The target is a protein of the Mor transcription activator family, or possibly one domain of it.

Target sequence: MVESLEDVAELLPETVQQMVDLVGFAAVEKIITNFGGATFRFTDGVHYFPKLKALIGLESAVKLREFFRGEWLYIPRCQTALRVLRNYRFKADYDYLTQHLNKSGRMAMLELCPKYQLSDRSGWEILAQVRHPEETHNLALF

Starting nanobody, numbered sequentially along its chain: DVQLQESGGGLVQAGGSLRLSCAASGSISSFDVIGWWRQAPGKEREFVARINKGGSTRLADSVKGRFTISIDSAENTLALQMNRLKPEDTAVYYCFAIRNLKYWGQGTQVTVSS

This is the structural model for those sequences.
Amino acid sequence: MVESLEDVAELLPETVQQMVDLVGFAAVEKIITNFGGATFRFTDGVHYFPKLKALIGLESAVKLREFFRGEWLYIPRCQTALRVLRNYRFKADYDYLTQHLNKSGRMAMLELCPKYQLSDRSGWEILAQVRHPEETHNLALF
Amino acid sequence: DVQLQESGGGLVQAGGSLRLSCAASGSISSFDVIGWWRQAPGKEREFVARINKGGSTRLADSVKGRFTISIDSAENTLALQMNRLKPEDTAVYYCFAIRNLKYWGQGTQVTVSS
């Protein structure tokens, strides 16, 4: 089952993997989600460090600052990784709403499409791909 | 609908070689990533190698210098060449691919005897 950035780590560029090694997948997911596509400076100045600290906490922010001290680092967008992770989270939410909360598929889509910023068509396409018996069988291997 | 099928597993003596293949039901070039994981009995799964759409490869430190990952475009297959095999390489090897989802093969057993 894909539940976290760790489950799609194969998609992550080397620089992102270096950050994961220092501060973990949860903190890095926040970094790429909030700063992806931007150039970031890991200093103890007043501009970047407070934003990093607020996002991932003091301990993790210090680890990155110490490792990347003074460097300008491009933060990869990691769009494929985030998209795949979003697709699995969307599917998990759909299953919860329809199987545990007994909502219709249409009502689940009404709730989830805005939440994940998906069109109705894209939402149904994601669900159709996961419904194949081959896909479900493959996921059960892990 | 994505189907992945591994082949080439078997029993081999330490120091020997094996070549695993993974056949995909659609064009292998359509995946953002395709590669291999392995799982020994009673252990967590372990990343082995992957190749991305641009041809860049990544291998786990434990197999660098011994394993090579490649795509055979003519056969539409992924290959894992495994050289200088060790008993520690004994595992079920799973082909995986990523597009909109993460897809897995059924696995092929590799056993390396002392």
């Amino acid at each position: 089952m894909v539940e976290s950035l760790e489950d799609v780590a194969e998609l992550l560029p080397e620089t992102v993997q270096q950050m994961v090694d220092l501060v973990g997948f949860a903190a890095v997911e926040k970094i790429i989600t909030n700063f992806g596509g931007a150039t970031f400076r890991f200093t103890d100045g007043v501009h970047y460090f407070p934003k990093l600290k607020a996002l991932i906490g003091l301990e993790s922010a210090v680890k990155l600052r110490e490792f990347f001290r003074g460097e300008w680092l491009y933060i990869p967008r990691c769009q494929t990784a985030l998209r795949v992770l979003r697709n699995y989270r969307f599917k998990a939410d759909y299953d919860y709403l329809t199987q545990h909360l007994n909502k219709s598929g249409r009502m689940a889509m009404l709730e989830l499409c805005p939440k994940y910023q998906l069109s109705d068509r894209s939402g149904w396409e994601i669900l159709a791909q996961v419904r194949h018996p081959e896909e479900t069988h493959n996921l059960a291997l892990f | 609908d994505v189907q992945l099928q591994e082949s080439g597993g078997g029993l081999v003596q330490a120091g020997g070689s094996l070549r695993l293949s993974c056949a995909a039901s659609g064009s292998i070039s359509s995946f953002d990533v395709i590669g291999w994981w392995r799982q020994a009995p009673g252990k967590e799964r372990e990343f082995v190698a992957r190749i991305n759409k641009g041809g860049s490869t990544r291998l786990a430190d434990s197999v660098k210098g011994r394993f090579t990952i490649s795509i055979d475009s003519a056969e539409n297959t992924l290959a894992l060449q495994m050289n200088r095999l060790k008993p520690e390489d004994t595992a079920v090897y799973y082909c995986f691919a990523i597009r909109n989802l993460k897809y897995w093969g059924q696995g092929t057993q590799v056993t390396v005897s002392s």

Every effect comes from comparing modelled interfaces, so structures and outcomes alike are computed rather than measured.

Trial 1. What does D32Y, in the binder's CDR1, do to the starting design?

Prediction: The variant is a poorer predicted binder. Aspartate and tyrosine both rest against the target's helical T80, so the contacts do not explain the decline. Added bulk or lost negative charge may be responsible. The starting design remains the current lead.

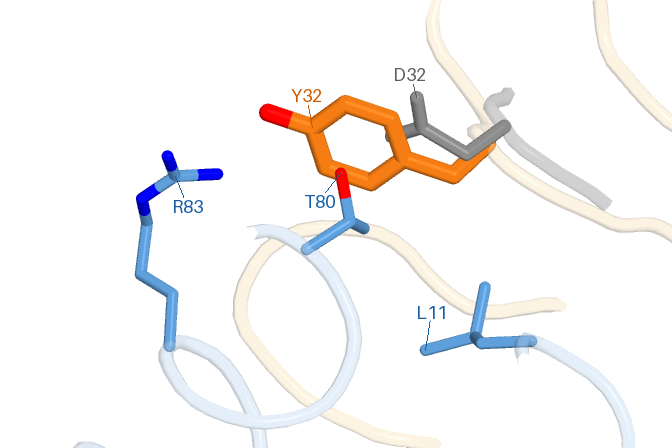
D32Y near target L11, T80 and R83, with the old side chain gray, the new one orange and target residues blue. In every panel, a dashed line is a polar contact in that particular model; a bond that most other predictions lack is treated as absent in the text.

Trial 2. How does the binder fare with R58G in CDR2 and L101A in CDR3?

Prediction: The pair is predicted to be very harmful and is dropped. R58 hydrogen-bonds to the target backbone at A9 and L12, while L101 lies against target Y88 and Q129. With both side chains cut back, the binder has no reliable placement, and this trial cannot apportion the blame.

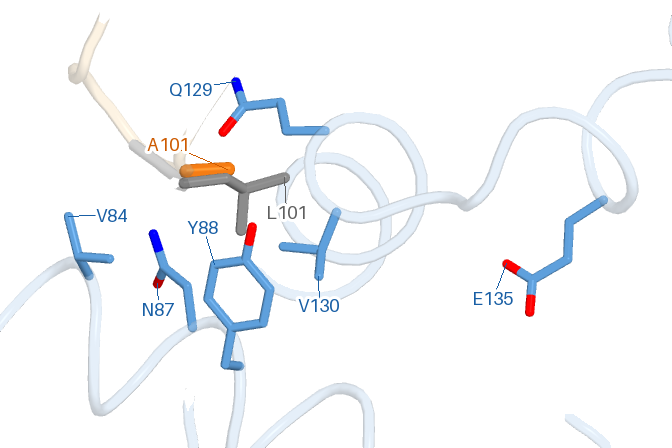
L101A near target V84, N87, Y88 and Q129.

Trial 3. What follows from combining D32N in CDR1 with N100I in CDR3?

Prediction: This is a better predicted binder, and it becomes the current lead. Position 32 still touches target T80. Position 100 gives up a hydrogen bond to target R83, keeps its backbone bond to N87, and now nestles against E125, I126 and Q129, a surface that plausibly suits a branched nonpolar side chain. The binder shifts, and its framework residues R45 and W104 leave target F142. Neither replacement can take sole credit here.

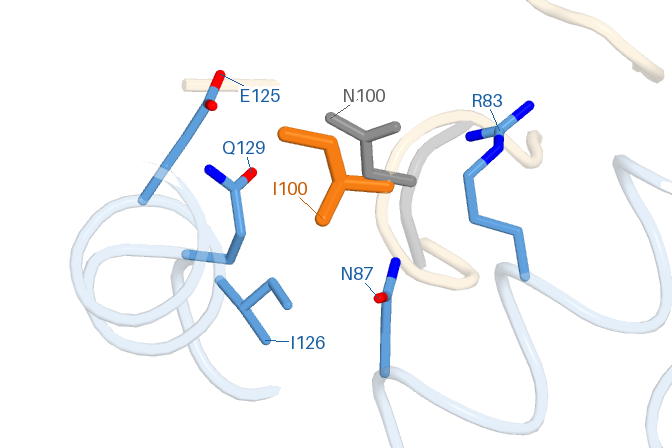
N100I among target R83, N87, E125, I126 and Q129.

Trial 4. How do the CDR3 replacements F96L and Y103P affect the current lead?

Prediction: Together they make a far poorer predicted binder and are discarded. In the current lead, F96 sits against target E10 and Y103 hydrogen-bonds to target Q129. The variant finds no dependable pose. Leucine offers less surface, while proline cannot donate that bond and constrains the loop, so either could contribute.

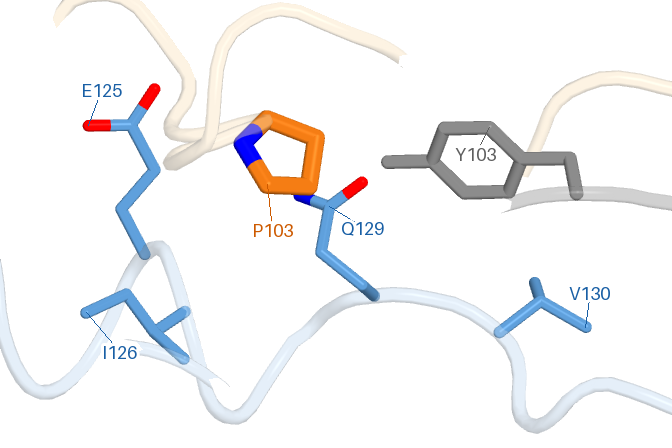
Y103P superimposed on the earlier pose, near target E125, I126, Q129 and V130.

Trial 5. What happens when N32D returns aspartate to CDR1?

Prediction: The replacement is predicted to be helpful, and the current lead now carries D32 with I100. Both asparagine and aspartate touch target T80, so the contacts give no clear reason. Attraction to the target's nearby positive R83 would fit aspartate's advantage over both asparagine and tyrosine, although no salt bridge appears.

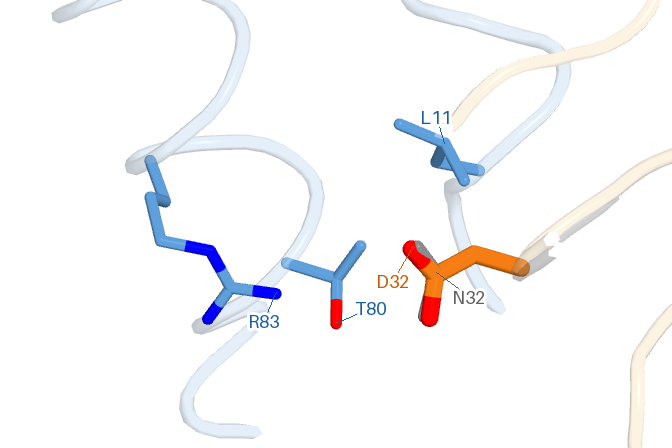
N32D beside target L11, T80 and R83.

Trial 6. What is the effect of R58K in CDR2?

Prediction: Lysine is predicted to be very harmful and is not kept. In the current lead, R58 bonds to the target backbone at A9 and L12 and forms a salt bridge with E14. K58 holds no stable contact, the binder shifts, and its R50 loses a hydrogen bond to the backbone of target E10. Positive charge alone seems insufficient: arginine's broad guanidinium group can engage several partners at once.

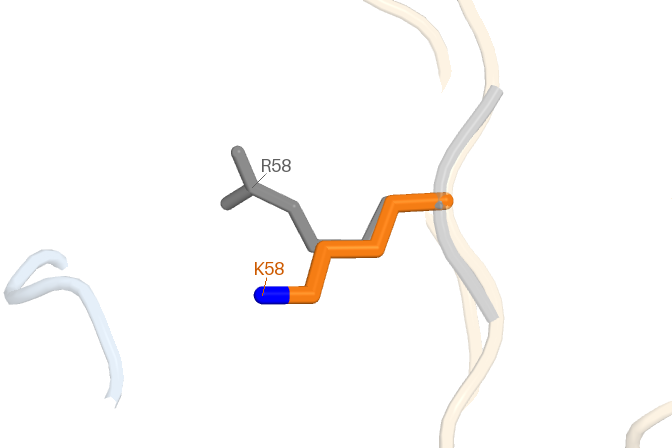
R58K with the two designs superimposed and no target residue close enough to be drawn.

Trial 7. How does D32L in CDR1 fare alongside K102H in CDR3?

Prediction: The result is a much poorer predicted binder, so both are set aside. D32 touches target T80. K102 forms a salt bridge with target E10, bonds to the backbone of D7, and uses its own backbone to bond to Y88. The variant cannot be placed with confidence. Shorter, mostly neutral histidine may fail to stand in for lysine, but leucine could also contribute.

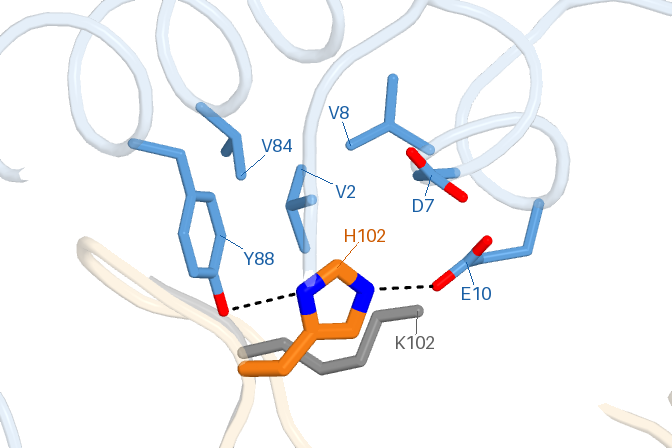
K102H near target D7, E10, V84 and Y88.

Trial 8. What does Y103F, which removes a hydroxyl from CDR3, do?

Prediction: It is predicted to be harmful, and the current lead stands. Tyrosine hydrogen-bonds to Q129 in a target loop, whereas phenylalanine only leans against it. Binder I98 also loses contact with target E10. Since the ring is retained, the missing hydrogen bond is a likely cause.

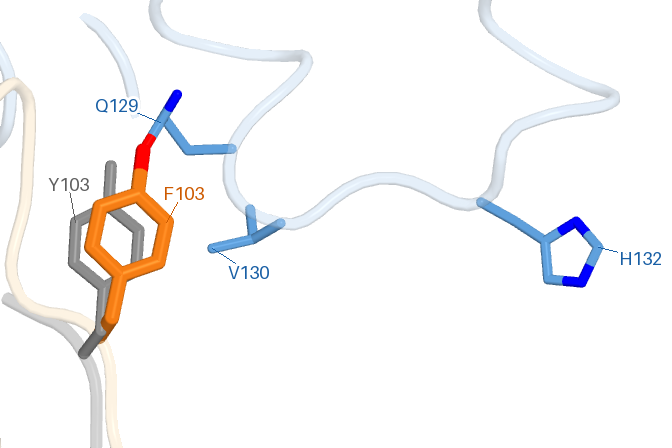
Y103F near target Q129, V130 and H132.

Trial 9. What comes of pairing L101A with Y103R in CDR3?

Prediction: The pair is predicted to be harmless but brings no clear gain, so the current lead is unchanged. Leucine touches target N87, Y88 and Q129; alanine keeps the last two and adds V130. Arginine preserves tyrosine's hydrogen bond to Q129. As the pose shifts, binder R99 gains a salt bridge with target E125 and binder W104 leaves target H132, changes that may offset each other. Alanine's tolerance here casts suspicion on R58G in trial 2, though the backgrounds differ.

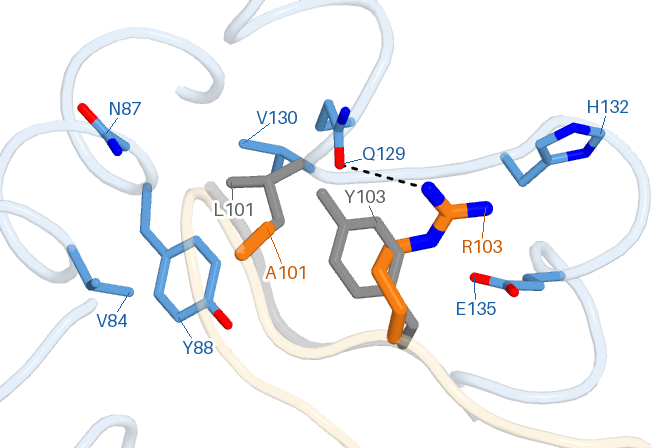
L101A and Y103R near target N87, Y88, Q129, V130 and H132.

Trial 10. How does the binder respond to K102M in CDR3?

Prediction: This replacement yields a far poorer predicted binder and is dropped. Lysine's links to target D7, E10 and Y88 give way to an uncertain pose. Methionine is similarly long and flexible but uncharged, which suggests that this acidic stretch of target helix needs lysine's positive, hydrogen-bonding tip.

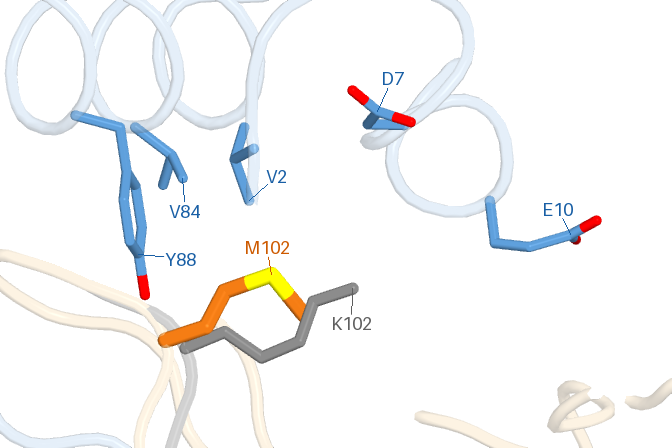
K102M near target D7, E10, V84 and Y88.

Trial 11. What happens with I100N and K102I together in CDR3?

Prediction: The combination is predicted to be very harmful, and neither is kept. I100 lies against target E125, I126 and Q129, while K102 engages D7, E10 and Y88. No convincing complex emerges for the variant. It removes both a nonpolar contact surface and the charge facing E10, and their separate costs are unresolved.

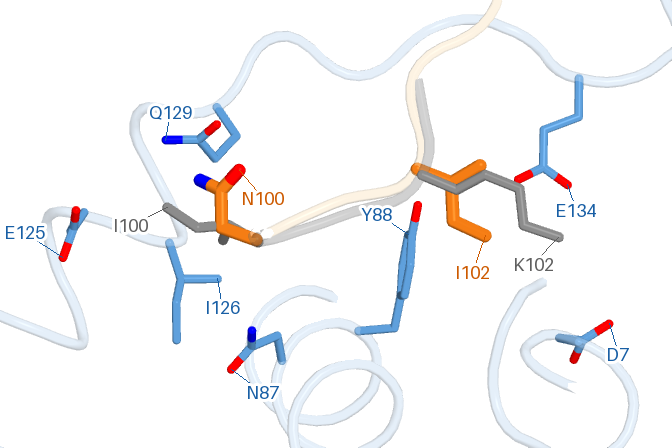
I100N and K102I superimposed on the earlier pose, near target D7, N87, Y88, I126 and Q129.

Trial 12. What do R58V in CDR2 and L101H in CDR3 do together?

Prediction: A much poorer predicted binder results, leaving the current lead in place. Its R58 engages target A9, L12 and E14, and its L101 touches N87, Y88 and Q129, but the variant has no trustworthy placement. Valine cannot reproduce arginine's polar bonds, and histidine brings a polar ring to leucine's site. Either may be damaging.

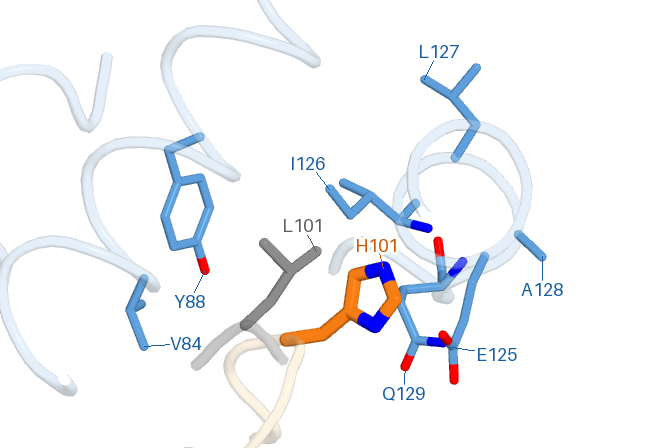
L101H superimposed on the earlier pose, near target V84, Y88, I126 and Q129.

Trial 13. What is the effect of L101Q alone in CDR3?

Prediction: Glutamine is predicted to be very harmful and is discarded. Leucine fits against target N87, Y88 and Q129, whereas the variant settles into no clear pose. Since alanine is tolerated in trial 9, albeit alongside Y103R, polarity beside the Y88 ring seems a likelier problem than losing leucine's exact shape.

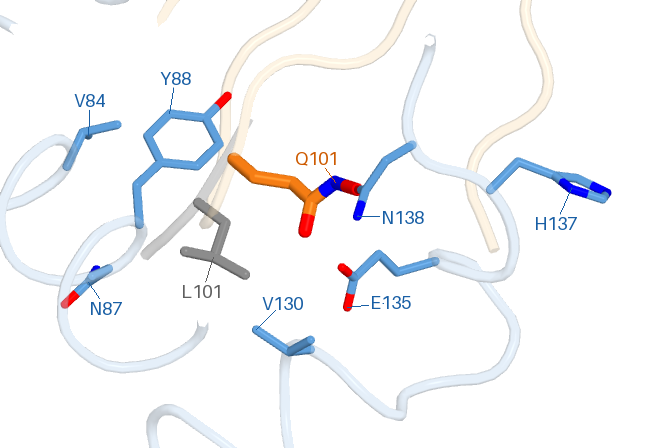
L101Q near target V84, N87, Y88 and V130.

Trial 14. How does K102T in CDR3 compare with the current lead?

Prediction: It is a far poorer predicted binder and is not adopted. The binder's position, previously supported by lysine's bonds to target D7, E10 and Y88, becomes uncertain. Threonine can hydrogen-bond but is short and neutral. Together with the methionine result, this points to a need for charge at the end of a long side chain.

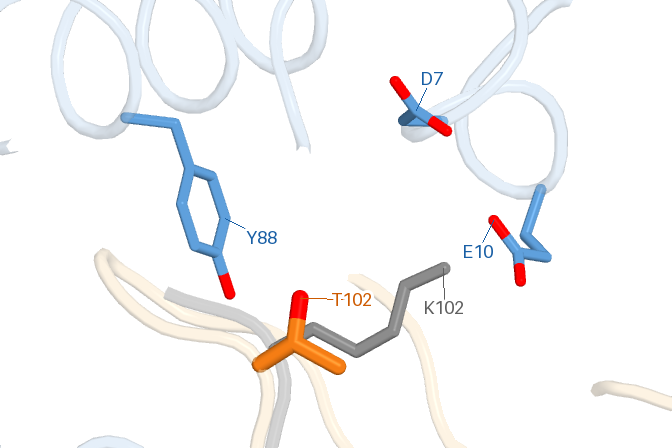
K102T superimposed on the earlier pose, near target D7, E10 and Y88.

Trial 15. What does L101E do to the same loop?

Prediction: Glutamate is predicted to be very harmful, so leucine stays. No reliable pose replaces the one in which L101 meets target N87, Y88 and Q129. Partly burying a carboxylate is costly, but neutral glutamine also fares badly, so polarity probably matters here beyond charge alone.

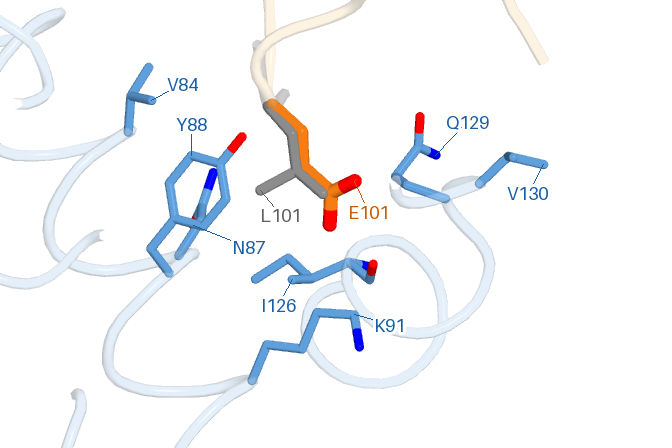
L101E superimposed on the earlier pose, near target N87, Y88, K91 and Q129.

Trial 16. How does the binder fare with V33F in CDR1 and I98M in CDR3?

Prediction: The pair gives a much poorer predicted binder and is dropped. V33 and I98 both press against target E10 and L11, with I98 also reaching V84. The variant cannot be positioned reliably. A bulky ring and a longer, flexible chain may disturb this close fit, though neither is tested alone.

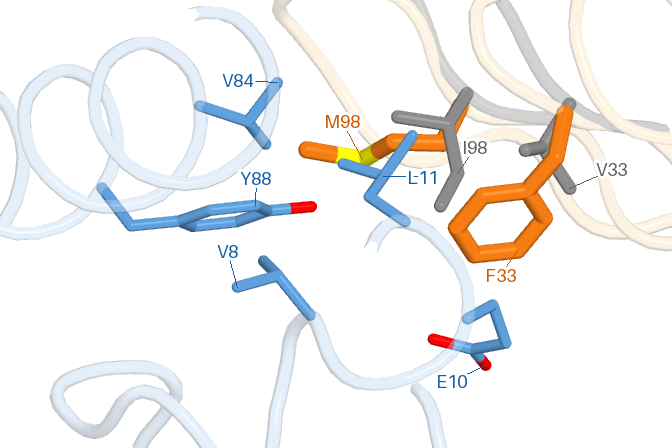
V33F and I98M superimposed on the earlier pose, near target E10, L11, V84 and Y88.

Trial 17. What follows from I98F and L101K in CDR3?

Prediction: These replacements are predicted to be very harmful and are not carried forward. The binder adopts a different pose: position 98 leaves target E10, L11 and V84 for L22, E66 and F67, while position 101 leaves N87, Y88 and Q129 and finds no lasting partner. Extra bulk, a new charge, or both may make the original site unfavorable.

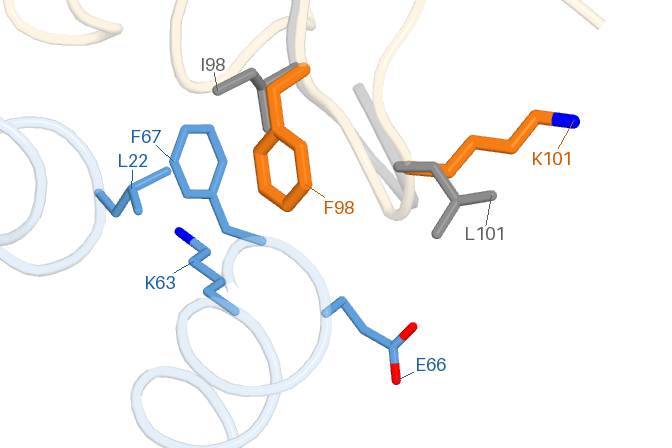
I98F and L101K with the two designs superimposed, near target L22, K63, E66 and F67.

Trial 18. What does Y103Q do in CDR3?

Prediction: Glutamine is predicted to be harmless, with no clear gain, so tyrosine stays. Q103 keeps the hydrogen bond to target Q129 and also rests against it. Binder I98 loses contact with target E10, as it does with Y103F, so that loss probably does not explain phenylalanine's decline. The hydrogen bond seems to matter more than the ring.

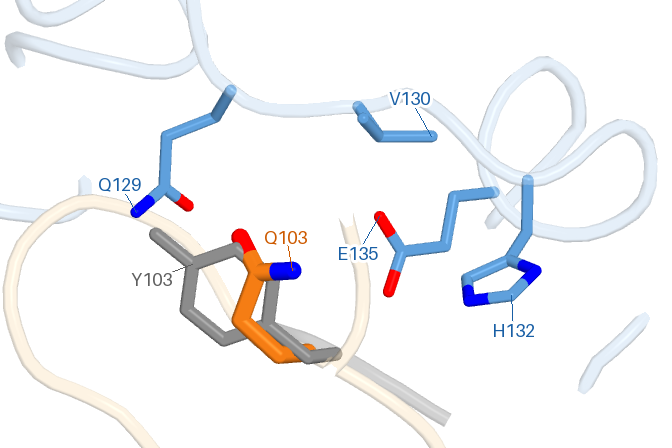
Y103Q near target Q129, V130, H132 and E135.

The best design overall is the one from trial 5. It differs from the start only by N100I and is a far better predicted binder, so that replacement earns the credit. Its modelled interface is moderately confident.

Final sequence: DVQLQESGGGLVQAGGSLRLSCAASGSISSFDVIGWWRQAPGKEREFVARINKGGSTRLADSVKGRFTISIDSAENTLALQMNRLKPEDTAVYYCFAIRILKYWGQGTQVTVSS

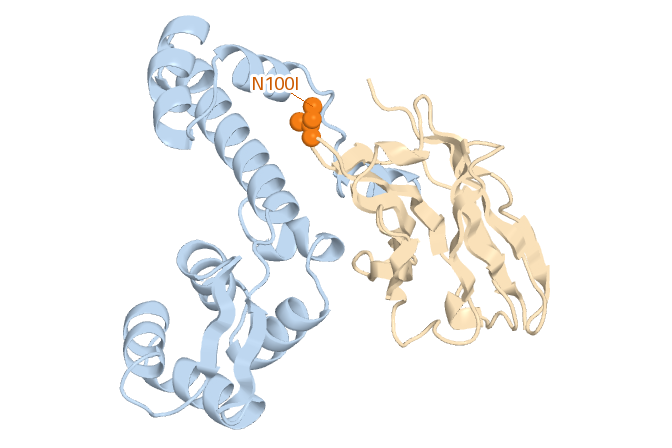
The whole final complex, with the target pale blue, the binder pale orange and the N100I side chain as orange spheres.

Against this target, the predictions favor long, positive binder side chains facing the acidic region from D7 to E14: lysine at 102 for D7 and E10, and arginine at 58 for E14 and the neighboring backbone. Binder W37, F47, R50 and F96 also surround target E10, and V33 and I98 cover L11, although none of these is tested alone.

Elsewhere, the predictions favor isoleucine at binder position 100 against target E125, I126 and Q129, and a nonpolar residue at 101 beside target Y88. Position 103 appears to need a hydrogen bond to target Q129, which tyrosine, glutamine and, alongside L101A, arginine each supply. Aspartate is preferred at 32, next to target T80. The predictions argue against neutralizing K102, replacing R58 even with lysine, placing polar or charged groups at 101, removing the hydrogen bond at 103 and, more tentatively, adding bulk at 33 or 98.